# An antibody Fv against a Planctomycetia response regulator

The surface covered by this antibody Fv, on a response regulator from Planctomycetia, combined short stretches of helix with their adjoining loops. It presented charged, polar and hydrophobic side chains close together.

Target sequence: MGNEAIMHYGQTIGRPLEILLVEDSLLDAHTAIAALRDGEINHRLTLVRDGEEALNFLHRVGCFSRAPRPDIILLDLHLPKRDGLSVLKEVKADFSLNEIPVVVLSASDNDADQSACDDLAVESFIRKPVNFDKFVAVIRQLKQRYFLADIVLPT

Starting Fv: VH: QVQLPESGPRLVKPSETLSLTCSVSGESNSKTFQYWTWIRQHPGKGLEWIGNITQRGYTIYSPSLKTRLTISIDTSKNQFYLRLNSATAADTAVYYCARLSFKRNPRTREITVDWVWGQGTTVTVSS VL: DIVMTQSPLSLPVTPGEPASISCRSSQSVIYTYGYSYLDWYLQKPGQSPQLLIYLVSNRASGVPDRFSGSGSGTYFTLKISRVEAEDVGVYYCMQIHGGRMTFGQGTKVEIK

Nothing was tested at the bench, and all structures and effects on binding were model predictions. Numbering runs sequentially along each chain, and binder residues are marked heavy-chain or light-chain. Each round altered the best design so far, called the reference.

## Round 1

The change was heavy-chain F33Q, in CDR-H1, where the phenyl ring had rested against target loop residues D94, F95 and N98. Predicted binding deteriorated, and the reference was kept. The variant could not be placed reliably on the target. A flexible, polar glutamine was probably a poor substitute for a flat hydrophobic face beside target F95.

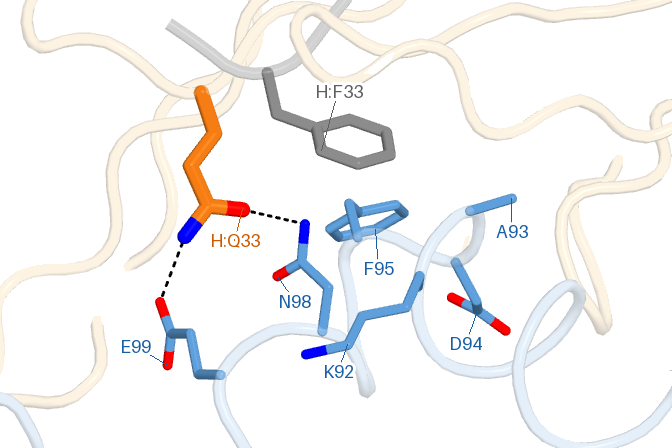
Heavy-chain F33Q near target D94, F95 and N98, with the old side chain gray, the new one orange and target residues blue. These views use one predicted model apiece and draw its polar contacts as dashes; a bond that most other predictions lack is treated as absent in the text.

## Round 2

Light-chain G98N/G99D replaced adjacent glycines in CDR-L3. The first had grazed target H59 and D94, the second target A93 and D94. For predicted binding, the pair was very harmful and was discarded. No dependable pose emerged. Crowding of the loop or repulsion between the new aspartate and target D94 might have been responsible, but the changes were not separated.

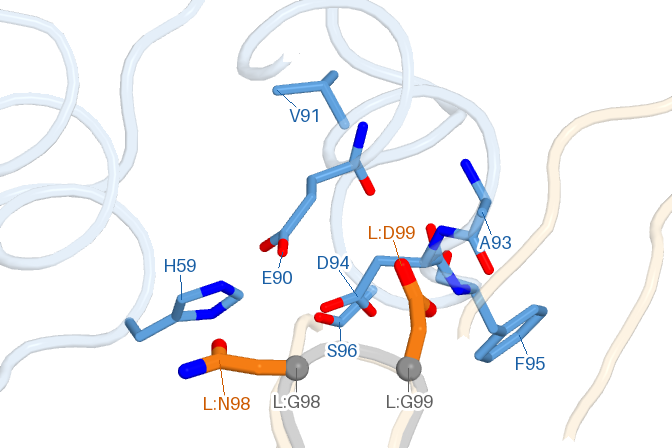
Light-chain G98N/G99D near target H59, A93 and D94.

## Round 3

Heavy-chain R109E reversed a charge in CDR-H3, at a position with no persistent target contact. Computed affinity stood about level with that of the reference, which was retained. The glutamate likewise stayed clear of the target, presumably leaving its charge little to act on. Elsewhere, heavy-chain R56 came near the like-charged target K92.

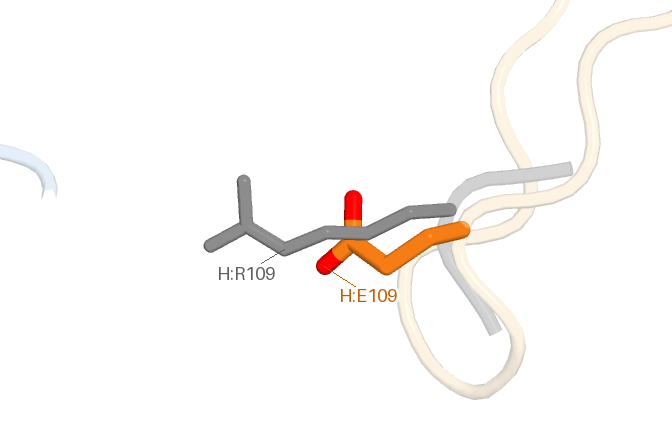
Heavy-chain R109E, with no target residue close enough to be drawn.

## Round 4

Light-chain T32I altered a CDR-L1 threonine that had only brushed target R69 and S96. With it in place, the binder was predicted to bind better, and this variant became the reference. The pose shifted, and the isoleucine packed against target S96. Isoleucine keeps threonine's branched shape but is larger and nonpolar, which probably let it fill the space beside this loop more fully.

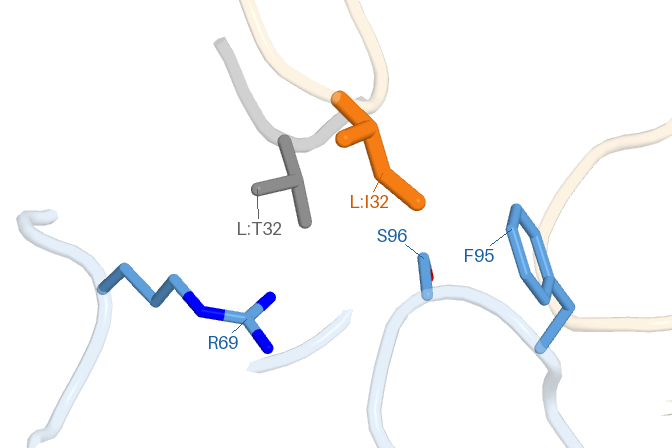
Light-chain T32I beside target R69, F95 and S96.

## Round 5

Heavy-chain Y58R/I60N changed CDR-H2. The tyrosine had lain against target K92, A93 and L120 and hydrogen-bonded to the L120 backbone, while the isoleucine had touched target A93. The pair was predicted to be strongly affinity-reducing and was dropped. No credible complex was obtained. Both changes put polar groups on a largely nonpolar helical patch, and the arginine may also have been repelled by target K92.

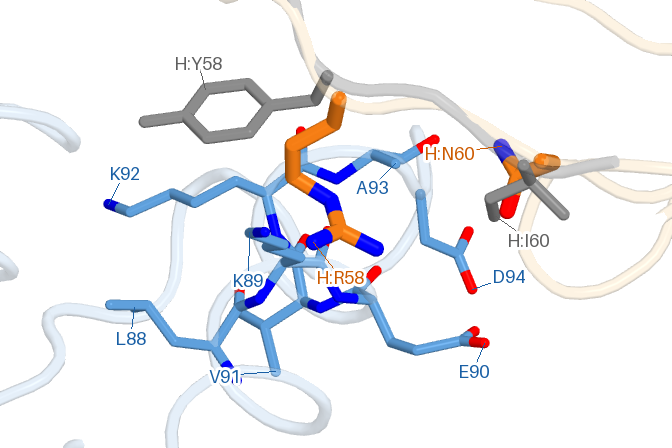
Heavy-chain Y58R/I60N near target K89, K92 and A93.

## Round 6

In heavy-chain Y35W/Y58E, the first change replaced a CDR-H1 tyrosine that had packed on target F95 and hydrogen-bonded to the backbone of A93 and F95. The second removed the ring lying on target K92, A93 and L120. Modelled binding deteriorated sharply, so the reference stood. The variant found no settled position. Tryptophan lacks tyrosine's hydroxyl and glutamate lacks its ring, so either loss could have mattered.

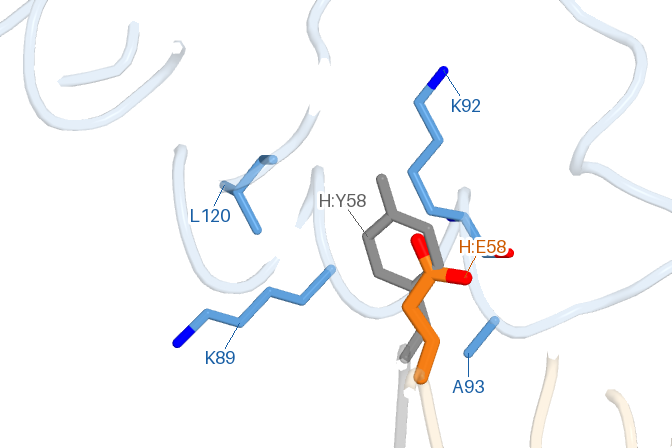
Heavy-chain Y58E near target K89, K92, A93 and L120.

## Round 7

Light-chain G98V added a branched side chain where glycine had lightly touched target H59, E90 and D94. The change was harmful to predicted binding and was not kept. The valine packed on target H59, but the pose moved. Light-chain H97 lost its hydrogen bond to the target H59 backbone, and light-chain R100 lost its salt bridge with target E90. The added bulk apparently displaced more valuable neighboring contacts.

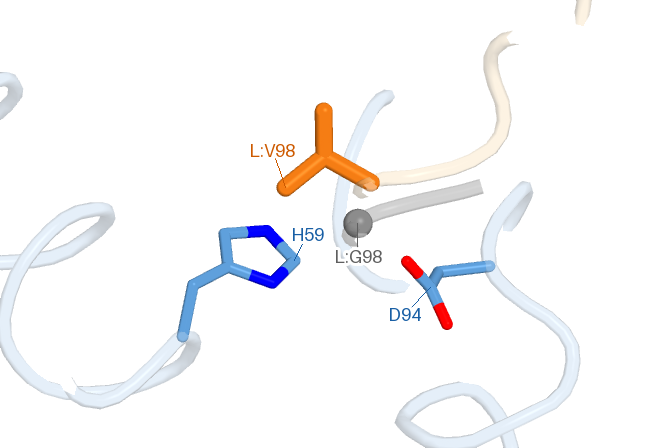
Light-chain G98V beside target H59 and D94.

## Round 8

Light-chain Y33N/G99A replaced a CDR-L1 tyrosine with no lasting target contact and a CDR-L3 glycine that had skimmed target D94. Predicted affinity stood far above that of the reference, and both changes were carried forward.

In a shifted pose, the asparagine hydrogen-bonded to target S96, while the alanine packed on target D94 and bonded to it through its backbone. Light-chain Y31 gained packing on target H59 and D94 and a hydrogen bond to D94, although heavy-chain Y35 stopped packing on target F95. Compact side chains seemed to let the light chain settle against this loop, but neither change could be credited alone.

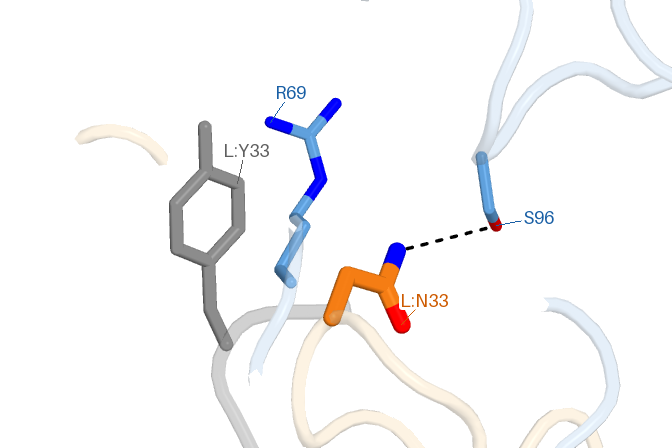
Light-chain Y33N near target R69 and S96.

## Round 9

Heavy-chain S101D was combined with light-chain Y31D. The serine had made no regular target contact, whereas the tyrosine had packed on target H59, D94 and S96 and hydrogen-bonded to D94. With both in place, the binder was expected to bind better, and it became the reference.

Heavy-chain D101 remained out of contact. Light-chain D31 packed on and hydrogen-bonded to target S96, and made a backbone hydrogen bond to target R60. Light-chain N33 lost its bond to target S96, but light-chain I32 gained packing on target A67, P70 and L97. The shorter side chain may have let CDR-L1 seat more deeply, although a contribution from heavy-chain D101 was not excluded.

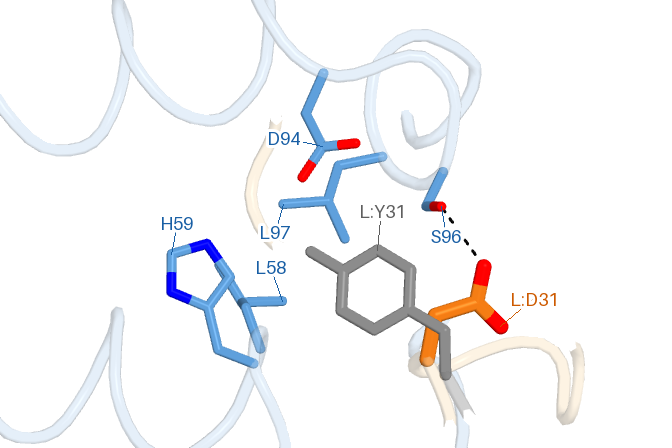
Light-chain Y31D among target L58, H59, D94, S96 and L97.

## Round 10

Heavy-chain Y35E replaced the tyrosine that still hydrogen-bonded to the target F95 backbone. The model marked it as strongly affinity-reducing, and it was set aside. The binding pose became uncertain. Glutamate cannot normally donate a hydrogen bond to a backbone carbonyl, and its charge was probably costly near target D94 and F95.

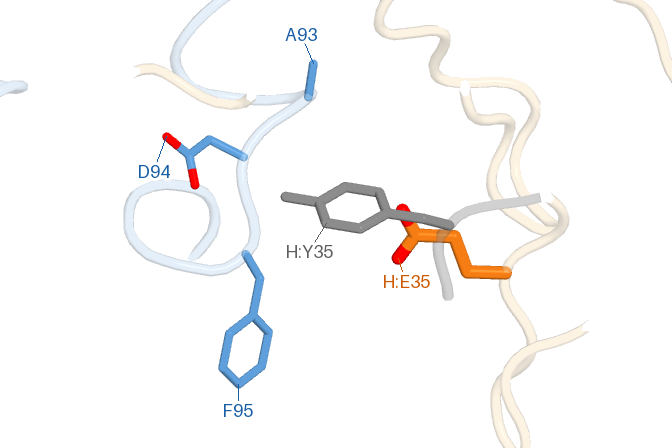
Heavy-chain Y35E near target A93, D94 and F95.

## Round 11

Heavy-chain I60V shortened the side chain resting on target A93. Predicted binding held roughly steady, and the reference was unchanged. The valine only just reached A93, suggesting that close packing here contributed little.

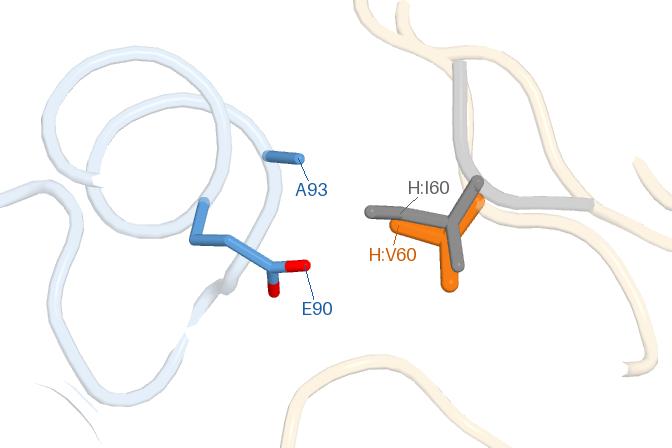
Heavy-chain I60V beside target E90 and A93.

## Round 12

Heavy-chain Y58F accompanied light-chain Y37V. The former tyrosine had covered target K92, A93 and L120, with a hydrogen bond to the L120 backbone, and the latter had packed on target F95. For computed binding, the pair was essentially inconsequential and was not adopted.

The phenylalanine preserved the packing without the hydrogen bond, suggesting that the ring mattered more than the hydroxyl. The valine fell out of contact, but heavy-chain Y35 resumed packing on target F95, perhaps compensating.

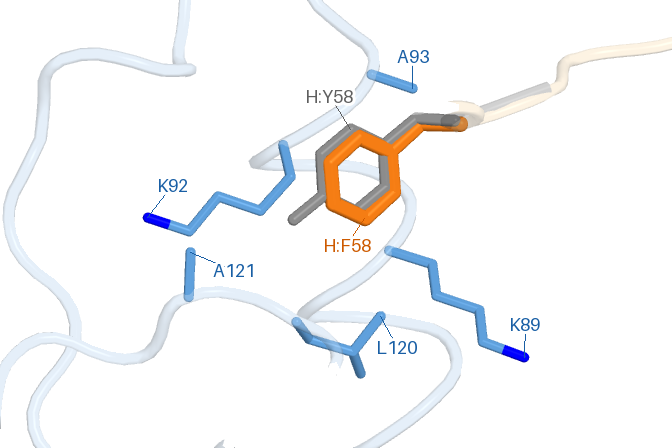
Heavy-chain Y58F near target K92, A93 and L120.

## Round 13

Heavy-chain Y58K was paired with light-chain I32W. The tyrosine had occupied the patch at target K92, A93 and L120, and the isoleucine had nestled among target L58, A67, P68, R69, P70 and L97. Modelled affinity stood far below that of the reference, which was retained. No convincing pose was found. Lysine placed a positive charge near target K92, and tryptophan may have overfilled the isoleucine's niche; their shares were unknown.

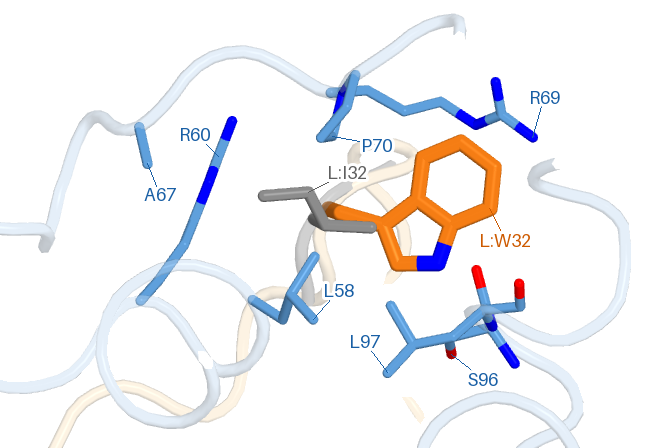
Light-chain I32W near target L58, A67, R69, P70 and L97.

## Round 14

Light-chain D31Q/R100Y replaced the aspartate bonded to target R60 and S96 and the arginine that formed a salt bridge with target E90. With these changes, the binder was predicted to bind much worse, and neither was kept.

The glutamine retained only packing on target S96, and the tyrosine made no stable contact. As the pose shifted, heavy-chain F33 left target D94 and F95 and picked up E99. Heavy-chain Y35 exchanged its bond to the target F95 backbone for one to N98, while packing on F95. Losing polar anchors in both light-chain loops probably let the Fv slide.

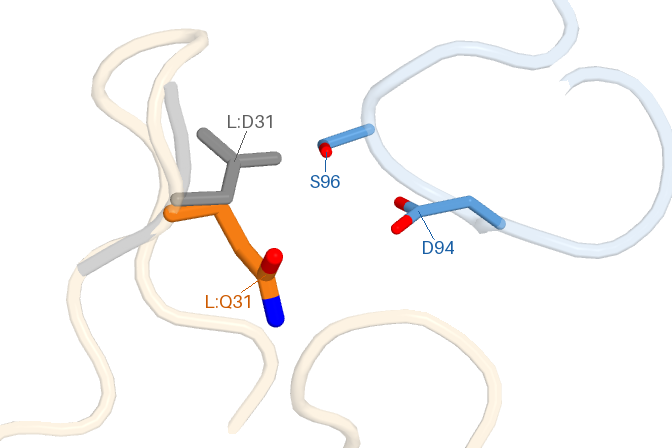
Light-chain D31Q near target D94 and S96.

## Round 15

Heavy-chain F102L and light-chain Y37F altered rings that had both packed on target F95. The pair was approximately affinity-neutral in the prediction, so the reference stayed. Both replacements still touched F95, and heavy-chain Y35 joined them. Hydrophobic cover evidently mattered more than exact side-chain identity at these positions.

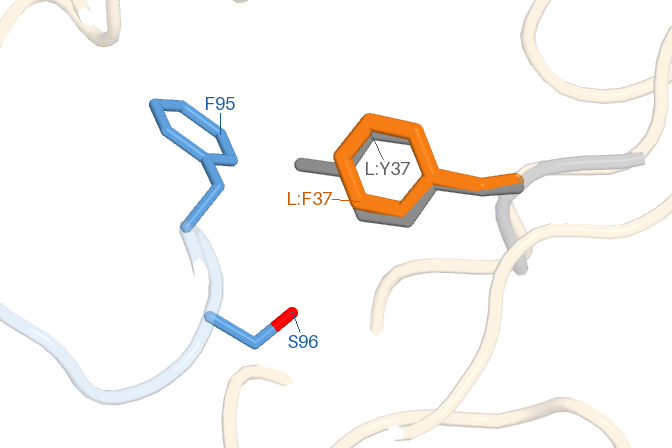
Light-chain Y37F beside target F95 and S96.

## The resulting design and the target's preferences

The best design was that of round 9, carrying light-chain Y31D/T32I/Y33N/G99A and heavy-chain S101D. Its interface was modelled with confidence, and its predicted binding was far better than at the start.

Final Fv: VH: QVQLPESGPRLVKPSETLSLTCSVSGESNSKTFQYWTWIRQHPGKGLEWIGNITQRGYTIYSPSLKTRLTISIDTSKNQFYLRLNSATAADTAVYYCARLDFKRNPRTREITVDWVWGQGTTVTVSS VL: DIVMTQSPLSLPVTPGEPASISCRSSQSVIDINGYSYLDWYLQKPGQSPQLLIYLVSNRASGVPDRFSGSGSGTYFTLKISRVEAEDVGVYYCMQIHGARMTFGQGTKVEIK

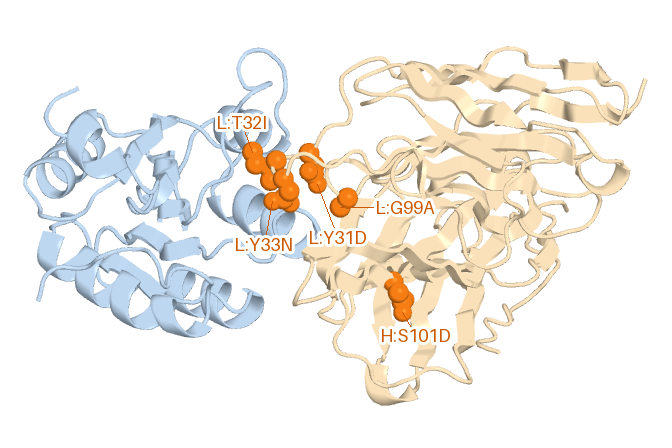
The final complex, with the target pale blue, the binder pale orange and side chains differing from the start as orange spheres.

The predictions favored hydrophobic cover around target F95, with phenylalanine at heavy-chain 33 and a tyrosine at heavy-chain 35 bonding to the target backbone. They favored an aromatic ring at heavy-chain 58, over target K92, A93 and L120. Heavy-chain 60 and 102 and light-chain 37 tolerated the nonpolar alternatives tried.

On the light chain, the preferred arrangement was isoleucine at 32, between target P70 and L97, flanked by short polar residues at 31 and 33 near target S96. Glycine at 98 and alanine at 99 kept CDR-L3 compact, with light-chain H97 bonded to target H59 and light-chain R100 paired with target E90.

The predictions argued against glutamine at heavy-chain 33, glutamate at heavy-chain 35 and added bulk at light-chain 98. Charge at heavy-chain 58, tryptophan at light-chain 32 and loss of the light-chain R100 side chain also appeared risky, although each was tried only alongside another change.